Mutations in a nanobody directed at a KfrA N-terminal domain protein

The target was a KfrA N-terminal DNA-binding domain-containing protein from Variovorax paradoxus. The site was a largely helical surface with exposed nonpolar and charged side chains, together with an adjacent loop.

Target sequence: MDGYCRERASELAKRVCSVPTLRAAQTELAEAMKAHIDFGMARGRSWVAAELTESNERFGEVLHAGCPGLDAACLEPRYRARTASIVASTAALQREEMELQVKRERTRVETQRLAAEIAAMNQSARARPAPQVR

Starting nanobody: QVQLQESGGGVVGPGGSLRLACAFSGRTSNIIVEAWFRQTPGEERDFVAAIVPVLGMISYGDFVEGRFTITRDNAKNTVNLQMNFLKPEDTADYYCAAFLLKGRGSEIEYWGQGTQVTVSS

Predicted structure:
């Protein structure tokens, strides 16, 4: 199994690792978190891993507040909701990256068009004889 | 304050291997992410690899394709990058980095000075 269940001794981790459906839900959450980190880090969003780490600590606090007895029926839907939230955040990053790429391409095309217009104007100006001074 | 010192760069033939190390010193207990980046002249830095110890997660840049392995040596307080099957495209300055969060909206990053890796035929 993964390092989560081997390396964690909290009462929450003990409950998660002892209940198959919770262990599966935690695994899916971990996979969503990793995909988020992988995407963000690869696109120059260096802070996604640090931000996700901090927000994951807050998630643990929310679980204890909402599920003080750490009941599996209470925990499982909260794990699934957290996973859905992270998947949505990754999708938001993907949309932002796509929008930036579209904007860069529009800028590149417009810059090329303006450069071609300036070049044509300069060629036309060079083809004309200098004005005669009388 | 955190100080990073890279070592292990050098020249190697295609298909060769190198092992980079980054030694961390100072107030290292607040580090959240330990990472490697690389940069070629005139280009932006590329993400190579990261460890997020609290989450038990490791991330690699797409170009790594299983050839590099990032590991942490807790006893030496170092992060290592084992690079195998090196290609000329891997030629770059390699930087280690540490990322911390200091309260909401306060991001602190530390960078090493870089170590050159050259892969030439």
């Amino acid at each position: 199994m993964d390092g989560y269940c081997r390396e964690r001794a909290s009462e929450l981790a003990k409950r998660v690792c002892s209940v198959p459906t919770l262990r599966a839900a935690q695994t899916e959450l971990a996979e969503a978190m990793k995909a988020h980190i992988d995407f963000g880090m690869a696109r120059g969003r260096s802070w996604v891993a640090a931000e996700l780490t901090e927000s994951n600590e807050r998630f643990g606090e929310v679980l204890h507040a909402g599920c003080p007895g750490l009941d599996a029926a209470c925990l499982e839907p909260r794990y699934r909701a957290r996973t859905a939230s992270i998947v949505a955040s990754t999708a938001a990053l993907q949309r932002e990256e796509m929008e930036l790429q579209v904007k860069r391409e529009r800028t590149r095309v417009e810059t090329q068009r303006l450069a071609a217009e300036i070049a044509a104007m300069n060629q036309s100006a060079r083809a004309r004889p200098a004005p005669q001074v009388r | 304050q955190v100080q990073l010192q890279e070592s292990g760069g050098g020249v190697v033939g295609p298909g060769g291997s190198l092992r980079l190390a980054c030694a961390f010193s100072g107030r290292t207990s607040n580090i959240i992410v330990e990472a490697w980046f690389r940069q070629t002249p005139g280009e932006e830095r590329d993400f190579v690899a990261a460890i997020v110890p609290v989450l038990g997660m490791i991330s690699y840049g797409d170009f790594v394709e299983g050839r590099f392995t990032i590991t942490r040596d807790n006893a030496k307080n170092t992060v290592n990058l084992q690079m195998n099957f090196l290609k000329p495209e891997d030629t770059a300055d390699y930087y280690c980095a540490a990322f911390l969060l200091k309260g909401r909206g306060s991001e602190i990053e530390y960078w090493g000075q870089g170590t050159q890796v050259t892969v030439s035929s």

Residues are numbered sequentially along each chain, without an antibody numbering scheme. All structures and binding effects were computed, and confirming them would require experiments. Each design was made from and compared with the reference, the best design up to that point. All mutations were in the nanobody.

Design 1. Introduced into the starting binder, L55I/S59K was a large setback for predicted binding. In CDR2, Leu55 had packed against target Met33, Thr53 and Asn56, and Ser59 had hydrogen-bonded to target Asp38. The variant could not be placed reliably. Lysine complements aspartate in charge but may have been too long here, and the branching of isoleucine may also have fitted poorly.

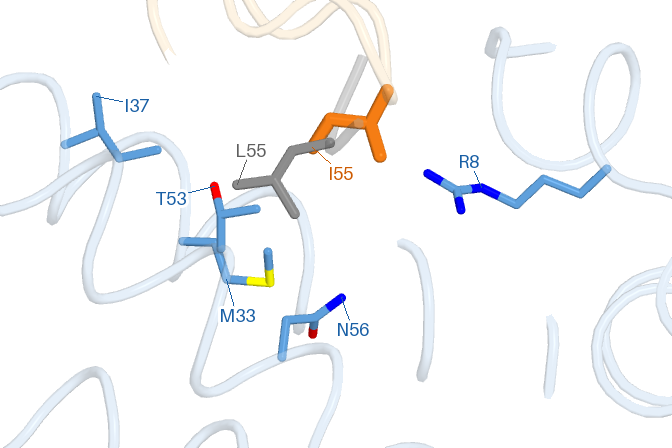
L55I on the earlier pose near target Met33, Thr53 and Asn56, with the old side chain gray, the new one orange and target residues blue. Dashes in these pictures mark polar contacts in a single prediction; the discussion ignores those that don't recur across predictions.

Design 2. Predicted affinity after I32V/V54A improved, and this design became the reference. In CDR1, Val32 kept the isoleucine's contacts with target Ala50 and Thr53. In CDR2, Ala54 gave up packing on Thr53 but retained the backbone hydrogen bond to target Arg8. Binder Leu55 shifted from target Met33 to Leu52. The smaller side chains may have let the loops settle better against the helix, although neither mutation could be credited alone.

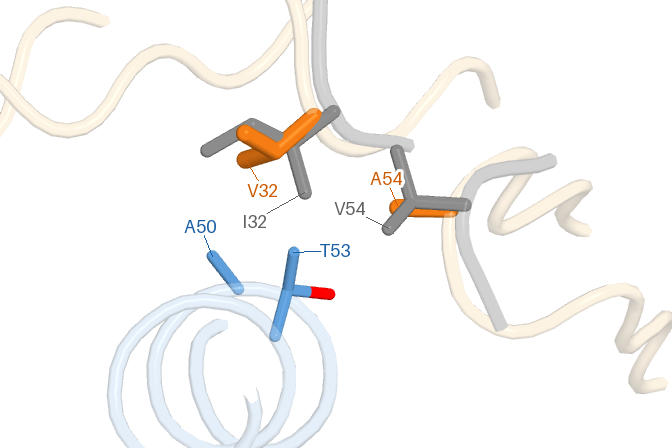
I32V/V54A beside target Ala50 and Thr53.

Design 3. With S59R/E107L, the binder was predicted to bind far more weakly than the reference, and no dependable pose emerged. The mutations replaced the serine bonded to target Asp38 and the CDR3 glutamate lying against target Trp47. As in design 1, a long cationic residue at position 59 accompanied the loss, suggesting limited room there.

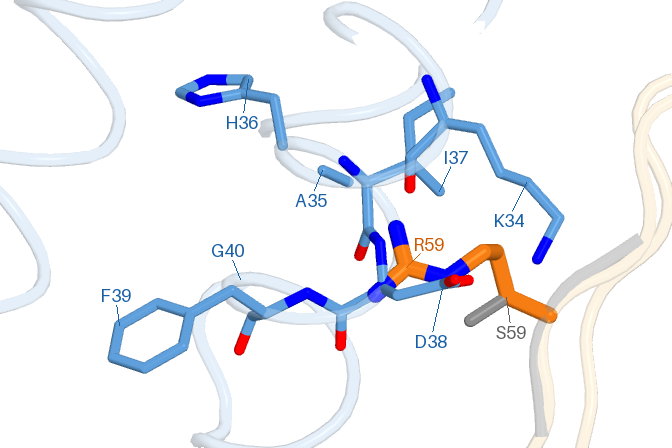
S59R on the earlier pose near target Lys34, Ile37 and Asp38.

Design 4. L55E/L101Q left the nanobody a much weaker predicted binder, with an uncertain position on the target. Leu55 had rested on target Leu52, Thr53 and Asn56, and Leu101 of CDR3 on target Ala50 and Glu54. Polar replacements probably cost hydrophobic packing, and burying a glutamate would add a desolvation penalty.

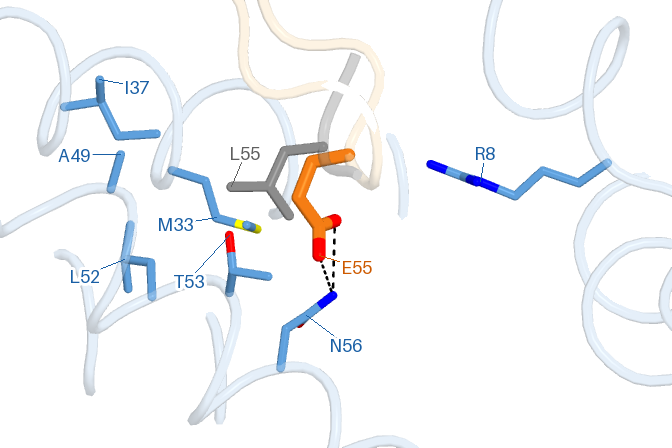
L55E near target Leu52, Thr53 and Asn56.

Design 5. Under V32N/M57D, computed affinity fell steeply and the binding mode became unclear. Val32 had covered target Ala50 and Thr53, while Met57 of CDR2 had lain along target Ala30, Met33 and Lys34. Short polar side chains were probably poor substitutes on these largely nonpolar surfaces, even with a lysine nearby to pair with the aspartate.

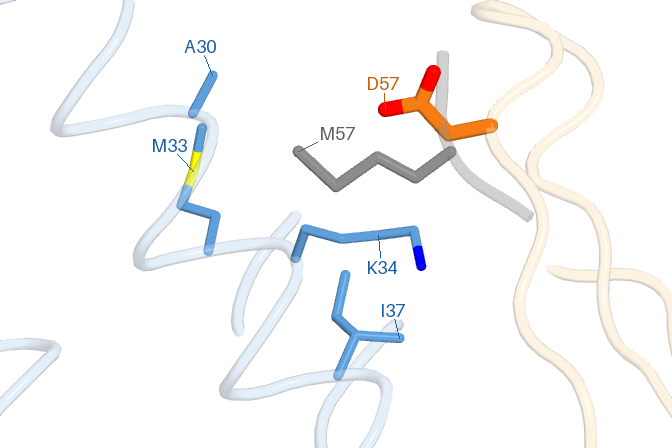
M57D on the earlier pose near target Ala30, Met33 and Lys34.

Design 6. L55F/I58P was a major setback for modelled binding and gave no reliable complex. Phenylalanine may have been too bulky for the leucine's place at target Leu52, Thr53 and Asn56. Ile58 had formed a backbone hydrogen bond to target Lys34, and proline, which lacks an amide hydrogen and restricts the backbone, could have distorted this part of CDR2.

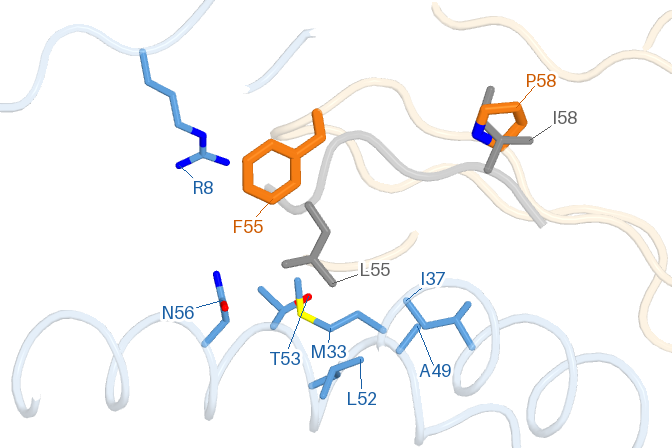
L55F/I58P on the earlier pose, with target Met33, Leu52, Thr53 and Asn56.

Design 7. Predicted affinity after S106D/E107Y improved, making this the new reference. Position 106 had no consistent target contact as either residue. Tyr107 packed on target Trp47, as the glutamate had, but its ring plausibly offered the indole a better surface. Binder Arg104 and Gly105 also gained backbone hydrogen bonds to target Glu54, suggesting a better-seated CDR3. The contributions of the two mutations were not separated.

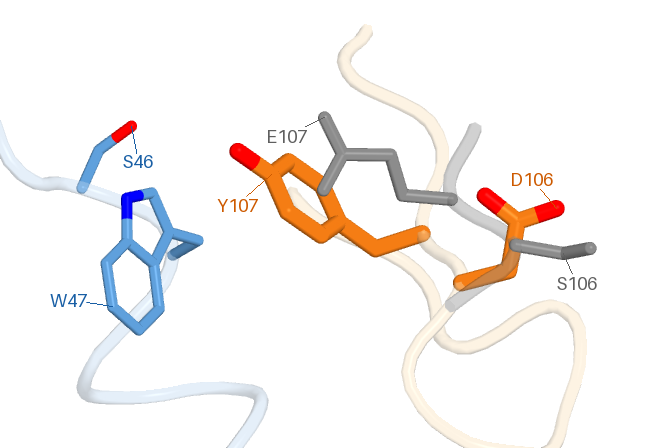
S106D/E107Y with target Ser46 and Trp47.

Design 8. With V52I/G103R, the binder was expected to bind about as strongly as the reference, which was retained. Val52 of CDR2 had only grazed target Ile37, Ala49 and Thr53, whereas the larger isoleucine packed on Ile37 and Ala49. In CDR3, Arg103 remained as marginal to target Glu54 as the glycine had been, forming no salt bridge. The added packing brought no evident net benefit.

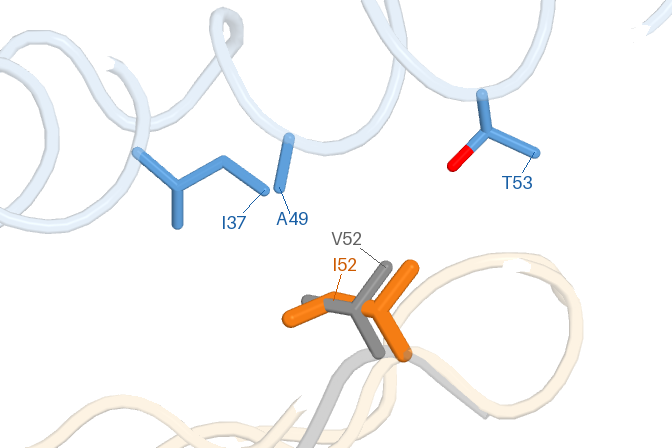
V52I near target Ile37, Ala49 and Thr53.

Design 9. L55M/Y107D left a far weaker predicted binder that lacked a well-defined pose. Methionine kept position 55 hydrophobic but changed the shape presented to target Leu52, Thr53 and Asn56. Aspartate replaced the ring against target Trp47 with a short, charged group. Either change could have undermined packing.

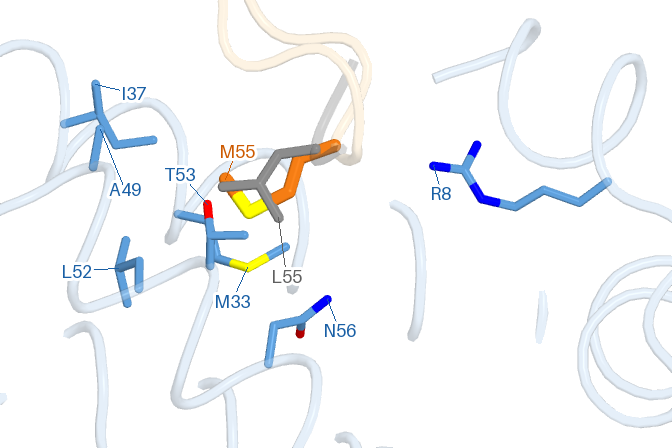
L55M near target Leu52, Thr53 and Asn56.

Design 10. Under I58P/L101V, predicted affinity dropped sharply, and the nanobody could not be positioned with confidence. Ile58 made only slight contact with target Lys34 in this reference, so any harm from proline more likely came through loop conformation. Valine may also have been too short to reach target Ala50 and Glu54 as Leu101 had.

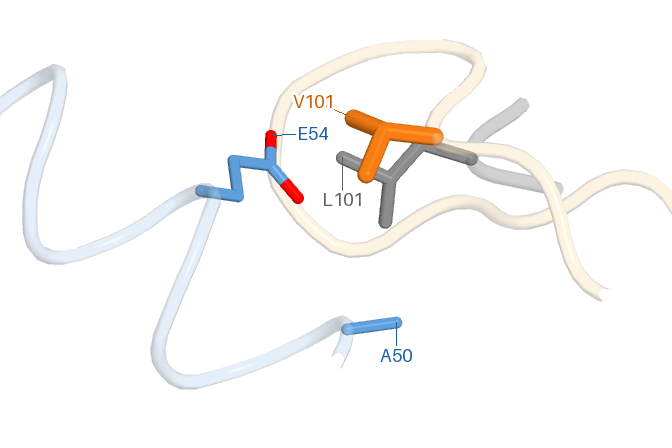
L101V beside target Ala50 and Glu54.

Design 11. M57Y/F99I was a large setback for computed binding, although a pose was retained. Tyr57 packed on target Lys34 and Ile37, losing the methionine's contacts with Ala30 and Met33. In CDR3, Ile99 met target Ser46 as the phenylalanine had. Binder Leu55 regained target Met33, and binder Glu109 formed a hydrogen bond to Ser46. These gains apparently did not offset a poorer fit at one or both mutated positions.

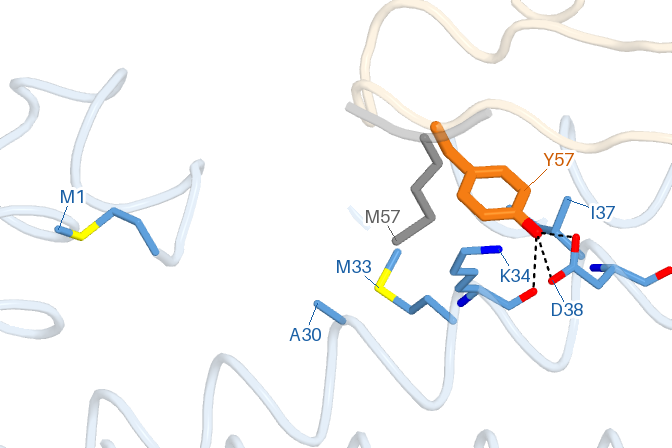
M57Y near target Ala30, Met33, Lys34 and Ile37.

Design 12. Predicted affinity after A54G/G56Y was essentially unchanged, and the reference stood. Gly54 lost the backbone hydrogen bond to target Arg8, while Tyr56 packed on target Glu7 and Arg8, where the glycine had made no steady contact. Binder Val52 gained packing on target Ala49, but binder Arg104 lost its bond to target Glu54. The gains and losses may have cancelled.

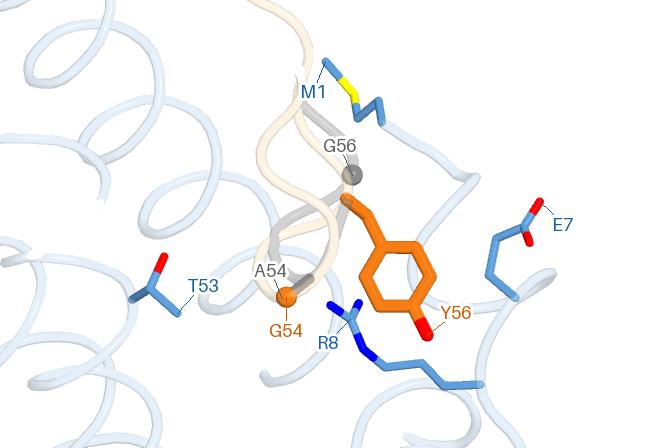
A54G/G56Y near target Glu7, Arg8 and Thr53.

Design 13. With V33H/Y107H, the binder was modelled as binding much more weakly than the reference. In CDR1, His33 kept the valine's contacts with target Ala49 and Ala50 and added a hydrogen bond to the target Ser46 backbone. His107 still lay against target Trp47, and binder Val52 gained packing on Ala49. However, both CDR3 backbone bonds to target Glu54 disappeared, suggesting that one or both polar rings had displaced the loop.

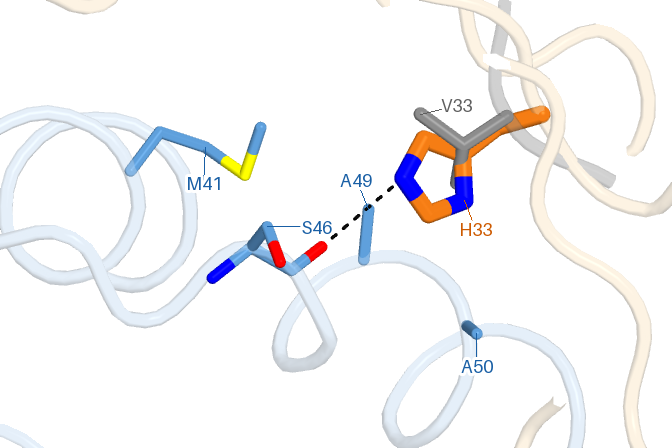
V33H near target Ser46, Ala49 and Ala50.

Design 14. V32I/A50T left the nanobody a much weaker predicted binder. The restored Ile32 contacted target Ala50 and Thr53, as valine had. Binder Thr50 in CDR2 packed on target Met41, which the alanine had only brushed. Binder Arg104 lost its bond to target Glu54 and came close to the like-charged target Arg58. The added bulk may have shifted the binder, consistent with design 2, but the responsible mutation was not identified.

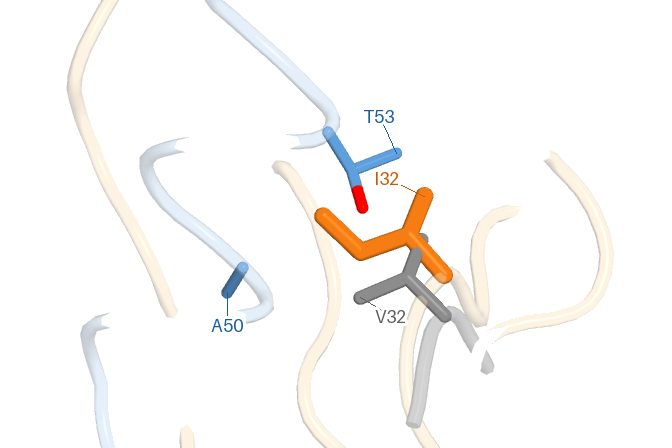
V32I beside target Ala50 and Thr53.

Design 15. Under L55H/L101T, expected affinity declined steeply, with no trustworthy pose. The leucines that had packed on target Leu52, Thr53 and Asn56 and on target Ala50 and Glu54 both became more polar and changed shape. As in design 4, lost hydrophobic contact was a likely cause.

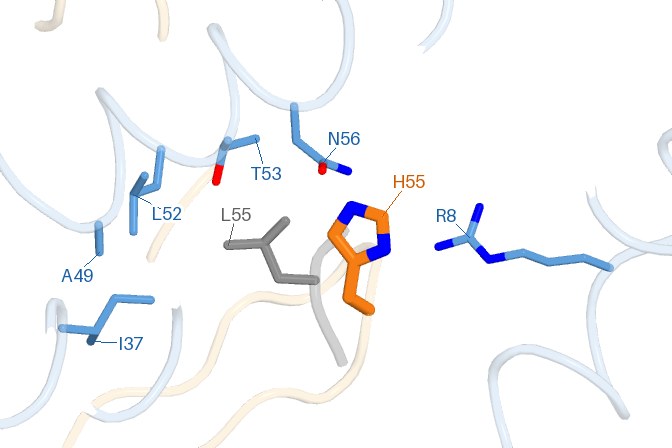
L55H on the earlier pose near target Leu52, Thr53 and Asn56.

Design 16. V52E/G56F was a severe setback for predicted binding and left the complex poorly defined. Glutamate introduced a charge where Val52 had loosely faced target Ile37, Ala49 and Thr53. Because a ring in place of the noncontacting Gly56 had been tolerated in design 12, albeit alongside A54G, the charge was the likelier cause.

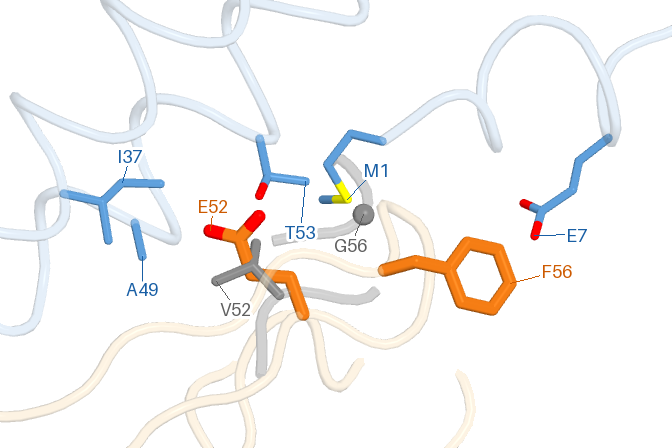
V52E/G56F on the earlier pose near target Glu7, Ile37, Ala49 and Thr53.

Design 17. Predicted affinity after L55P/L101T was greatly reduced, and no reliable placement was found. Proline removed the leucine's reach toward target Leu52, Thr53 and Asn56 and probably constrained CDR2. Threonine again offered less nonpolar surface to target Ala50 and Glu54.

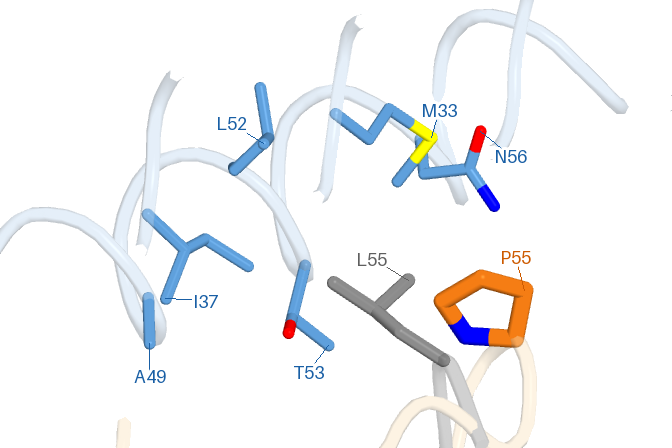
L55P near target Leu52, Thr53 and Asn56.

The best design overall was design 7, carrying I32V/V54A/S106D/E107Y. It was predicted to bind better than the starting nanobody, with moderate confidence in the modelled interface.

Final nanobody: QVQLQESGGGVVGPGGSLRLACAFSGRTSNIVVEAWFRQTPGEERDFVAAIVPALGMISYGDFVEGRFTITRDNAKNTVNLQMNFLKPEDTADYYCAAFLLKGRGDYIEYWGQGTQVTVSS

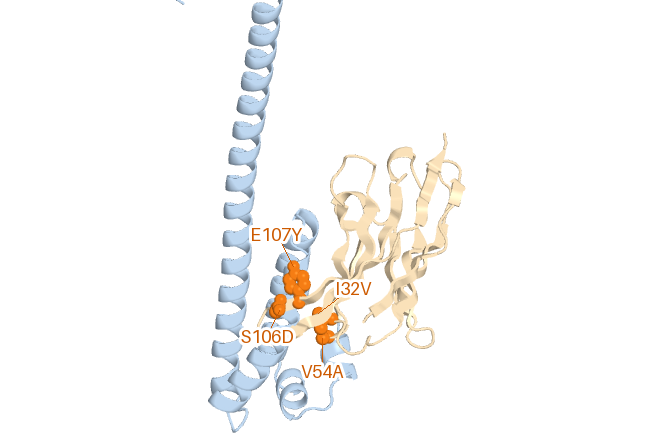
The final complex, with the target pale blue, the binder pale orange and side chains differing from the start as orange spheres.

Overall, the predictions favored close nonpolar packing along the target helices. Compact binder Val32 and Val33 covered target Ala49, Ala50 and Thr53. Binder Leu55 met target Leu52, Thr53 and Asn56, and flexible Met57 lay along target Ala30, Met33 and Lys34. Binder Leu101 covered target Ala50 and Glu54, while the rings of binder Phe47, Phe99 and Tyr107 met target Met41, Ser46 and Trp47, respectively. Polar anchoring came from the small binder Ser59 to target Asp38, and from backbone bonds linking binder Ala54 to target Arg8 and binder Arg104 and Gly105 to target Glu54.

The predictions disfavored designs that replaced either leucine, even conservatively, put a long cation at binder position 59 or proline at 58, or introduced polar or charged groups at 32, 33, 52 or 57. Extra contacts alone did not ensure a predicted gain. Because every design combined two mutations, these preferences for individual positions remained inferences.